# Residue replacements in a minibinder against a bacterial SRPBCC domain-containing protein

The target was a bacterial SRPBCC domain-containing protein.

Target sequence: MTAPIQATTTRTTFRMSTAVSAEIAAPPAAVWALLTDVAAQRRWNSTLTNIDGEIAAGGTVSLVAVASPGRTFKLKVSDVVAGEQMAWSDGFAPMFRGVRTFRLTALPAGGTRFAMDEVFAGLMLPMIAGSLPDFVPIFEAYAADLKRAAETGV

Starting binder sequence: NKYEKLSDKQIKDAIKIIKKEGRKVIKNLKKARKGEIVIVDGEEIDEEELMKRLKPFIILMKFPKKQAKDKKIKKELKKLIKEFEKA

The predicted pose of the binder on its target:
Amino acid sequence: MTAPIQATTTRTTFRMSTAVSAEIAAPPAAVWALLTDVAAQRRWNSTLTNIDGEIAAGGTVSLVAVASPGRTFKLKVSDVVAGEQMAWSDGFAPMFRGVRTFRLTALPAGGTRFAMDEVFAGLMLPMIAGSLPDFVPIFEAYAADLKRAAETGV
Amino acid sequence: NKYEKLSDKQIKDAIKIIKKEGRKVIKNLKKARKGEIVIVDGEEIDEEELMKRLKPFIILMKFPKKQAKDKKIKKELKKLIKEFEKA
Repeated sequence: MTAPIQATTTRTTFRMSTAVSAEIAAPPAAVWALLTDVAAQRRWNSTLTNIDGEIAAGGTVSLVAVASPGRTFKLKVSDVVAGEQMAWSDGFAPMFRGVRTFRLTALPAGGTRFAMDEVFAGLMLPMIAGSLPDFVPIFEAYAADLKRAAETGV
Repeated sequence: NKYEKLSDKQIKDAIKIIKKEGRKVIKNLKKARKGEIVIVDGEEIDEEELMKRLKPFIILMKFPKKQAKDKKIKKELKKLIKEFEKA
């Protein structure tokens, strides 16, 4: 029996963050390969309608989320340490910027702790927040999908 | 779109951000006008882009100015709008 995957959103006036973590019974390199392969993402990730581009340092990712149909998000990939972390970001920080961060930590028993968070911040957040989806179930599905894909070895 | 109602404390928090971040844009704009190379977040940014970044501060400040109950806060926002428009 494993702990349920639970995401949490916290909000202040100009900042909203959602975070999730999960323990995955697969090594960090295997989890990382699934996270950084756009073709794999299209197969395992139920939260996306599509994803394209290059998930590597200096790359750009284009995605369409199930929760935001008809909108393509173009994200810059940064802060990459292979097998450990990366960030996807868009926007202009004082007005409205989103940063999604992925972290992998090796567990002593050979598995991985996966953590993902997204921070939306800026002066425009009070205007935009009411039109954003509820990220809690989205992040829970994301983590659960990744865990399933990594643990089944496909 | 409807901007959420903000308390005077929340408006003060917005003013802090506007001063910190908006004045950085103004400083960089002055550098670009002198012909200096401006790098923001690892990217070279020209005068046209810096103006695009500055304008939303001016437009946005009108919402908290309208909502503020404290006369000093309204006056401070009026002053900031003038400062940013002059840039």

All structures and binding effects described here were predicted computationally, and none was measured in a laboratory.

## 1. Leu60→Tyr

Leu60, in the binder's second helix, lay against target Met95 and Leu123. Tyrosine was predicted to make the binder more potent than the starting design, and this candidate became the reference. Tyr60 kept both contacts, reached target Met124 and Met127, and hydrogen-bonded to the Leu123 backbone. These gains probably outweighed binder Tyr3 losing its own bond to that backbone and its contact with target Pro126.

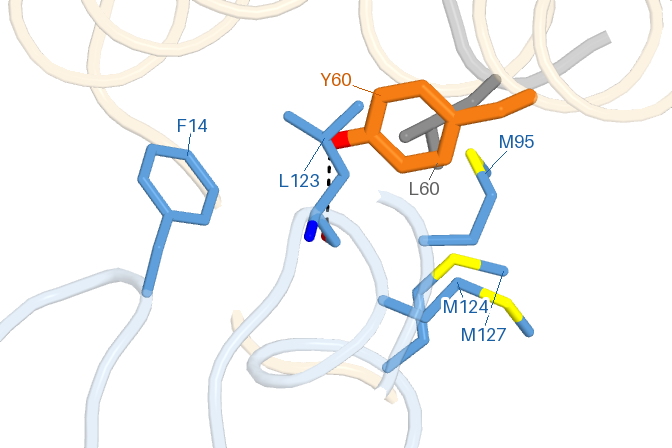
Leu60→Tyr, with the old side chain in gray, the new one in orange, and target Phe14, Met95, Leu123, Met124 and Met127 in blue. The close-ups each come from a single predicted structure, whose polar contacts are dashed; the text counts only contacts that most of the models share.

## 2. Tyr60→Lys

Lysine replaced the tyrosine that touched target Met95, Leu123, Met124 and Met127. The modeled complex suggested much looser binding than the reference, so Tyr60 stayed. Lys60 reached the methionines but lost Leu123 and the hydrogen bond. A charged, flexible chain probably suited this nonpolar patch poorly, despite a new salt bridge between binder Asp41 and target Arg97.

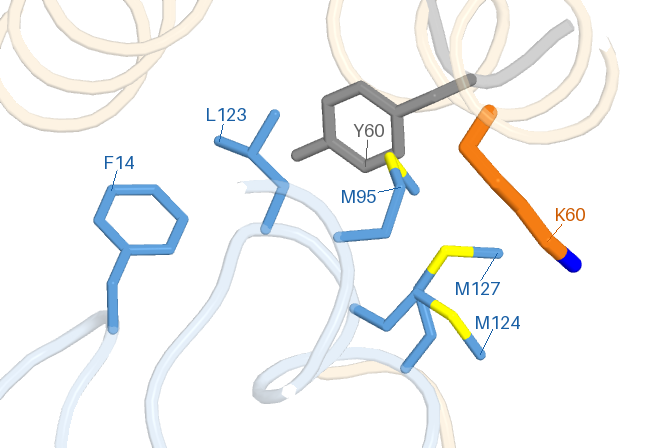
Tyr60→Lys beside target Met95, Leu123, Met124 and Met127.

## 3. Ile17→Met and Pro56→Ala

Ile17, in the binder's first helix, contacted target Pro94 and Leu123, while Pro56, in the second, contacted target Phe92 and Met95. With both replaced, the binder was expected to be a looser partner, and the candidate was dropped. Met17 exchanged Pro94 for target Phe14, and Ala56 only grazed the proline's partners. Lost packing at either position could have been responsible.

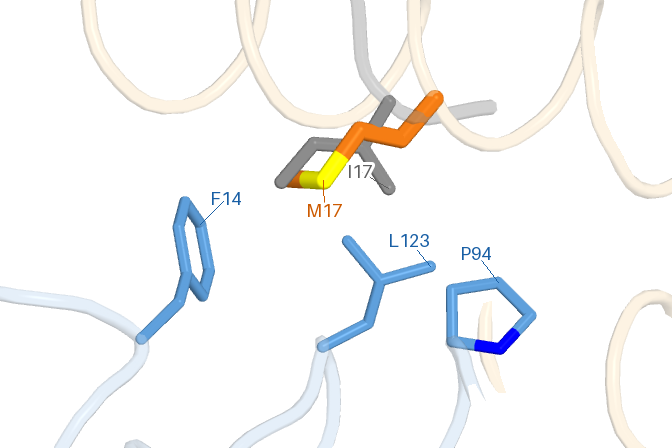
Ile17→Met near target Phe14, Pro94 and Leu123.

## 4. Asn1→Pro and Glu21→Gln

The binder's terminal Asn1 had no stable target contact, and Glu21, in the first helix, touched target Pro94. The computed result was essentially no change from the reference, which was retained. Pro1 also found no lasting partner, Gln21 still touched Pro94, and binder Phe57 gained target Phe92. The charge at position 21 appeared dispensable.

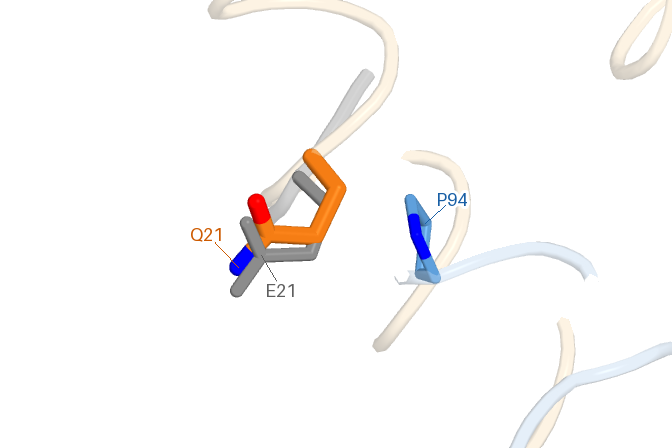
Glu21→Gln beside target Pro94.

## 5. Phe57→Tyr and Gln67→Ile

In the binder's second helix, Phe57 rested against target Pro94 and Met95, whereas Gln67 made no persistent contact. With these replacements, the binder was predicted to bind better and became the reference. Tyr57 kept the same partners, and Ile67 acquired none. Elsewhere, binder Leu6 gained target Phe14 and binder Ala14 gained target Leu123, while binder Gln10 and Ile18 lost target Thr13 and Leu123, respectively. The binder may have settled differently, but the local contacts did not explain the gain.

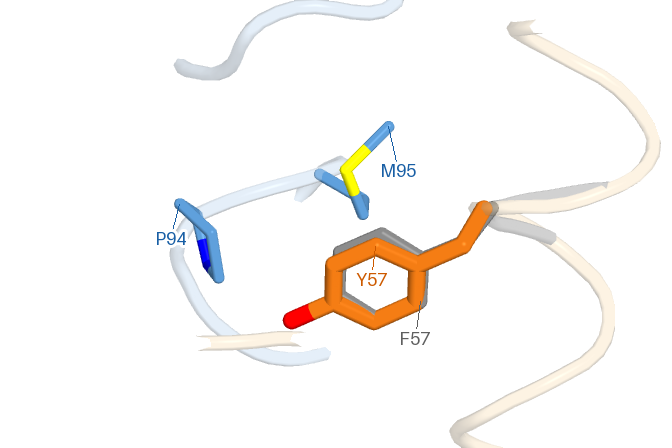
Phe57→Tyr near target Pro94 and Met95, with the old binder superimposed on the new pose.

## 6. Glu4→Ile and Pro64→Leu

Glu4, in the binder's N-terminal loop, formed a salt bridge with target Arg11 and met target Pro126 through packing and a backbone hydrogen bond. Pro64, in the second helix, had no stable contact. The replacements were predicted to render the binder more potent, and both were carried forward.

Ile4 lost the salt bridge, kept the backbone bond and touched target Thr13, Pro126 and Ala129. Binder Lys2 gained a backbone bond with target Gly130, and the bond from binder Tyr60 to target Leu123, missing from the preceding model, reappeared. A branched hydrocarbon may have suited the proline and alanine surface, although Leu64 could have contributed indirectly.

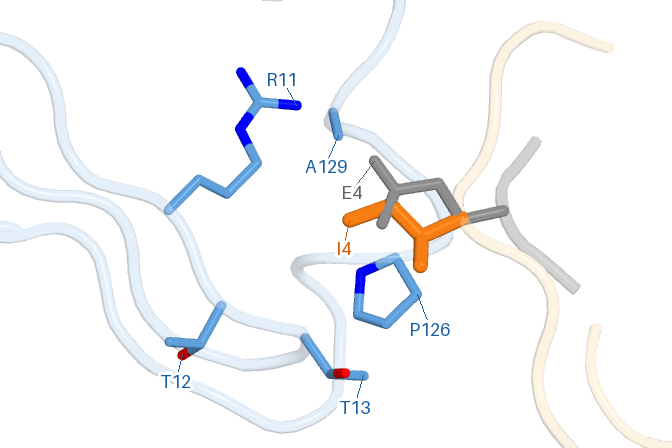
Glu4→Ile among target Arg11, Thr13, Pro126 and Ala129.

## 7. Tyr57→His and Ile59→Phe

On the binder's second helix, Tyr57 now contacted target Phe92 and Met95, and Ile59 contacted target Met127. The model suggested that the pair loosened binding greatly, and neither was kept. Both new residues retained these partners, but binder Lys2 lost its bond to target Gly130. The smaller, more polar histidine or the bulkier phenylalanine may have fitted poorly.

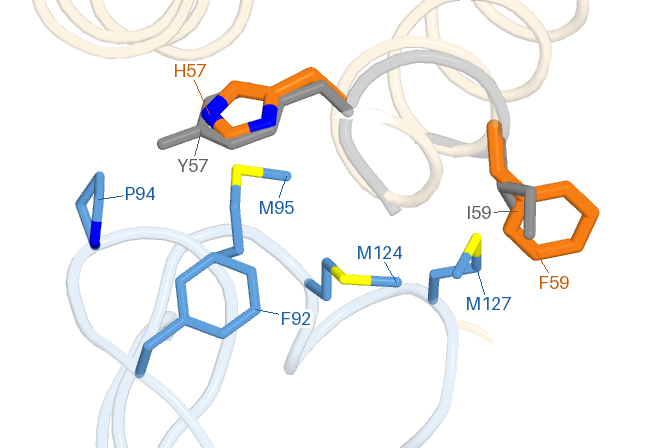
Tyr57→His and Ile59→Phe near target Phe92, Met95 and Met127.

## 8. Ala14→Asn and Glu21→Ser

In the binder's first helix, Ala14 only brushed target Leu123, and Glu21 touched target Pro94. Once both were replaced, the binder was expected to be a tighter partner and became the reference. Asn14 lay against the target's Phe14, while Ser21 maintained the Pro94 contact. The longer reach of asparagine was a plausible cause, but its effect was not separated from that of serine.

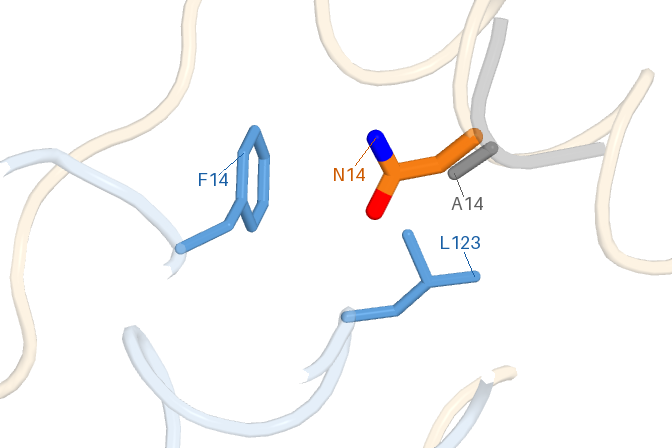
Binder Ala14→Asn beside target Phe14 and Leu123.

## 9. Asn14→Phe and Tyr57→Phe

Binder Asn14 touched target Phe14, and binder Tyr57 touched target Phe92 and Met95. Phenylalanine at both positions gave a large predicted regression, leaving the reference in place. The new rings kept those contacts and position 14 added target Leu123, but binder Leu6 lost target Phe14 and Pro126. Bulk at position 14 may have displaced the binder's loop, and the missing hydroxyl at 57 may also have mattered.

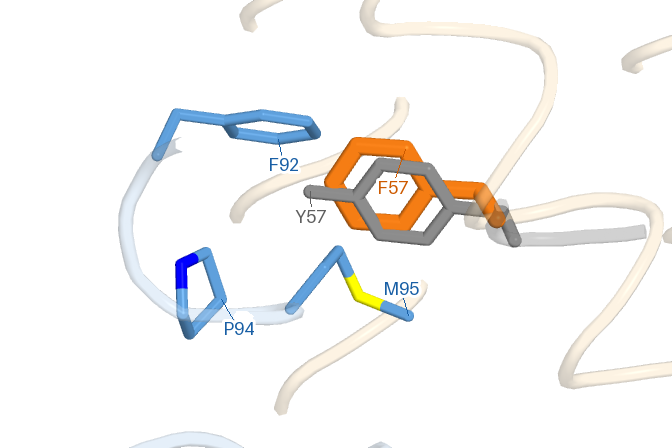
Tyr57→Phe near target Phe92, Pro94 and Met95.

## 10. Leu6→Ala and Ile18→Trp

Leu6, in the binder's N-terminal loop, spanned target Phe14 and Pro126, while Ile18, in the first helix, scarcely reached target Leu123. This candidate was computed to bind far worse and was discarded. It could not be placed reliably on the target, so its contacts were unknown. Removing a nonpolar anchor or inserting a large indole ring could each have disturbed the fit.

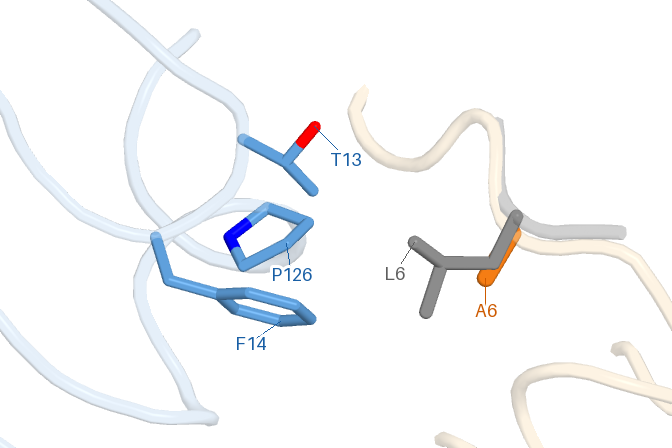
Leu6→Ala with target Thr13, Phe14 and Pro126.

## 11. Lys2→Asn and Lys79→Glu

Binder Lys2, in the N-terminal loop, made glancing contact with target Gly130, and Lys79, in the third helix, had no steady partner. The replacements left predicted potency about equal to that of the reference and were not adopted. Asn2 formed a backbone hydrogen bond with Gly130, and Glu79 made no lasting contact. A bond so near the chain end perhaps contributed little.

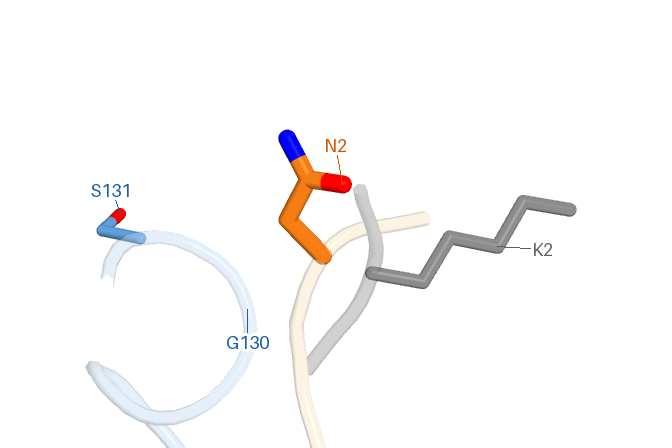
Lys2→Asn beside target Gly130 and Ser131.

## 12. Tyr57→Phe and Phe63→Val

Along the binder's second helix, Tyr57 met target Phe92 and Met95, and Phe63 met target Met127. The modeled complex indicated much looser binding, and the reference stood. Phe57 added target Pro94, Val63 still touched Met127, and binder Asn14 gained target Leu123, so the contacts did not explain the decline. Loss of the hydroxyl at 57 or the ring at 63 remained possible causes.

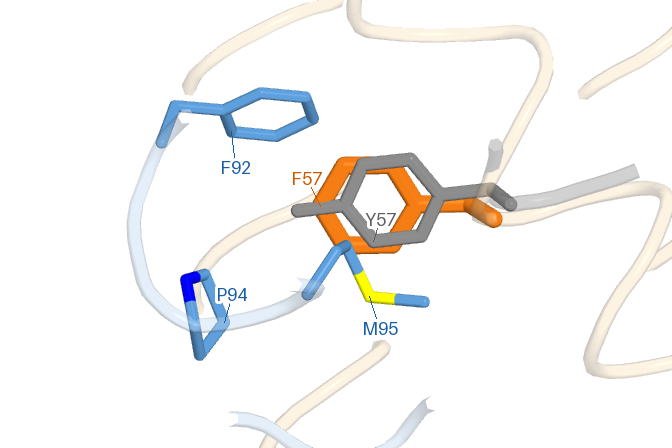
Tyr57→Phe with target Phe92, Pro94 and Met95.

## 13. Arg53→Lys

Arg53, in the binder's second helix, lay against target Phe92. With lysine there, the binder was expected to be an essentially unchanged partner, and arginine was retained. Lys53 made the same contact, suggesting that either long, positively charged side chain could lie along the aromatic ring.

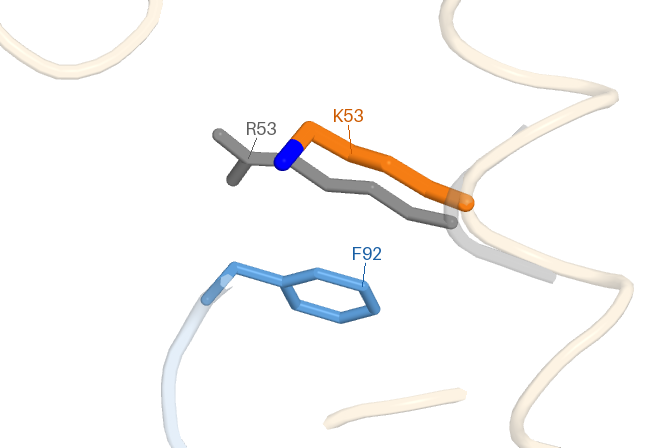
Arg53→Lys beside target Phe92.

## 14. Ile17→Leu and Phe63→Gly

Binder Ile17 contacted target Pro94 and Leu123, and binder Phe63 contacted target Met127. The computed outcome was a large regression from the reference, and the pair was rejected. Leu17 kept both partners, but Gly63 hardly reached Met127, and binder Leu6 lost target Phe14. Glycine removed a packing surface and may have destabilized the helix, though leucine could have shared responsibility.

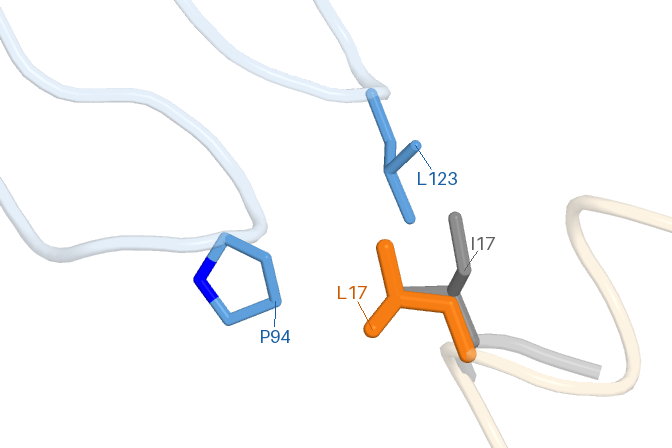
Ile17→Leu near target Pro94 and Leu123.

## 15. Asn14→Met and Ile17→Leu

On neighboring turns of the binder's first helix, Asn14 touched target Phe14, and Ile17 touched target Pro94 and Leu123. With both replaced, predicted binding ended up far worse, and the reference was kept. Met14 added Leu123, whereas Leu17 lost Pro94. Together with earlier candidates, this suggested that a large nonpolar residue at 14, leucine at 17, or both fitted poorly.

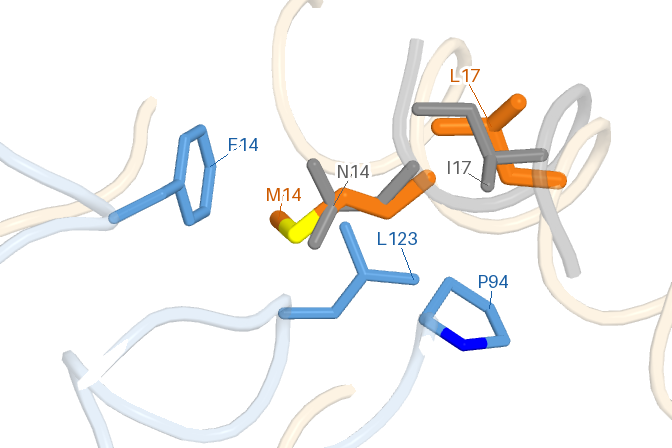
Binder Asn14→Met and Ile17→Leu with target Phe14, Pro94 and Leu123.

## 16. Leu6→Phe and Tyr60→Phe

Binder Leu6 contacted target Phe14 and Pro126, while binder Tyr60 sat among target Met95, Leu123, Met124 and Met127. Two phenylalanines were predicted to render the binder less potent and were not carried forward. Phe60 preserved the packing but could not hydrogen-bond to the Leu123 backbone. Binder Phe6 and Asn14 both lost target Phe14, and binder Ile59 lost target Met127. The missing hydroxyl and the reduced packing were both plausible causes.

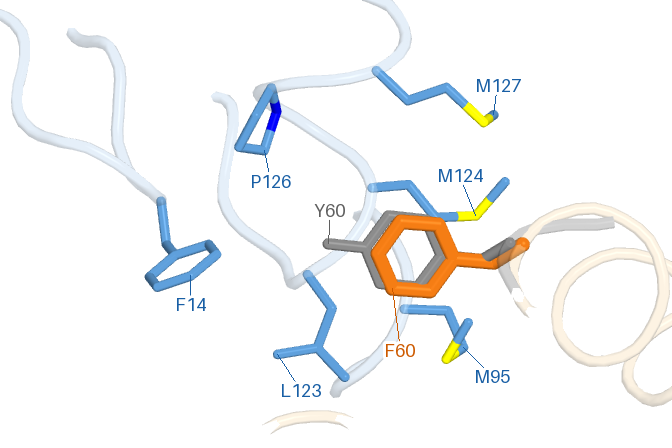
Tyr60→Phe among target Met95, Leu123, Met124 and Met127.

## 17. Ile17→Tyr and Ser21→Val

In the binder's first helix, Ile17 and Ser21 both touched target Pro94, and Ile17 also touched target Leu123. The model suggested looser binding than the reference, which was retained. Both new residues kept these partners, but binder Asn14 lost target Phe14. The larger side chains may have shifted the helix.

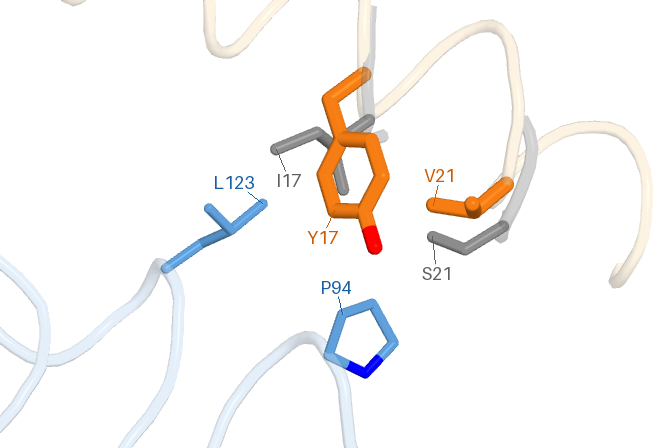
Ile17→Tyr and Ser21→Val near target Pro94 and Leu123.

## Final design and target preferences

Candidate 8 was the best overall, with a confidently modeled interface and far better predicted binding than the starting design. It carried Glu4→Ile, Ala14→Asn, Glu21→Ser, Phe57→Tyr, Leu60→Tyr, Pro64→Leu and Gln67→Ile.

Final binder sequence: NKYIKLSDKQIKDNIKIIKKSGRKVIKNLKKARKGEIVIVDGEEIDEEELMKRLKPYIIYMKFLKKIAKDKKIKKELKKLIKEFEKA

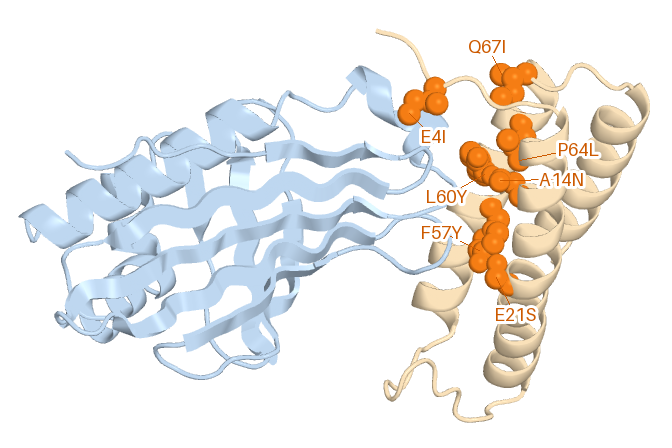
The final complex, with the target in pale blue, the binder in pale orange and side chains that differ from the start as orange spheres.

The predictions favored a binder that covered the nonpolar surface formed by target Phe14, Phe92, Pro94, Met95, Leu123, Met124, Pro126 and Met127. The clearest preference was for tyrosine at binder position 60, where the ring met the methionines and the hydroxyl could bond to the target backbone. Paired replacements pointed less directly to aliphatic side chains at binder Ile4, Leu6 and Ile17, compact polar ones at Asn14 and Ser21, and aromatic ones at Tyr57 and Phe63, with Pro56 and Ile59 retained. Position 53 accepted arginine or lysine.

The predictions disfavored lysine at binder position 60, along with candidates that shrank 6, 56 or 63, placed large nonpolar residues at 14, or replaced Ile17 or Tyr57. Added hydrophobic bulk did not reliably improve predicted binding, which appeared to depend on side-chain shape and well-placed polar groups.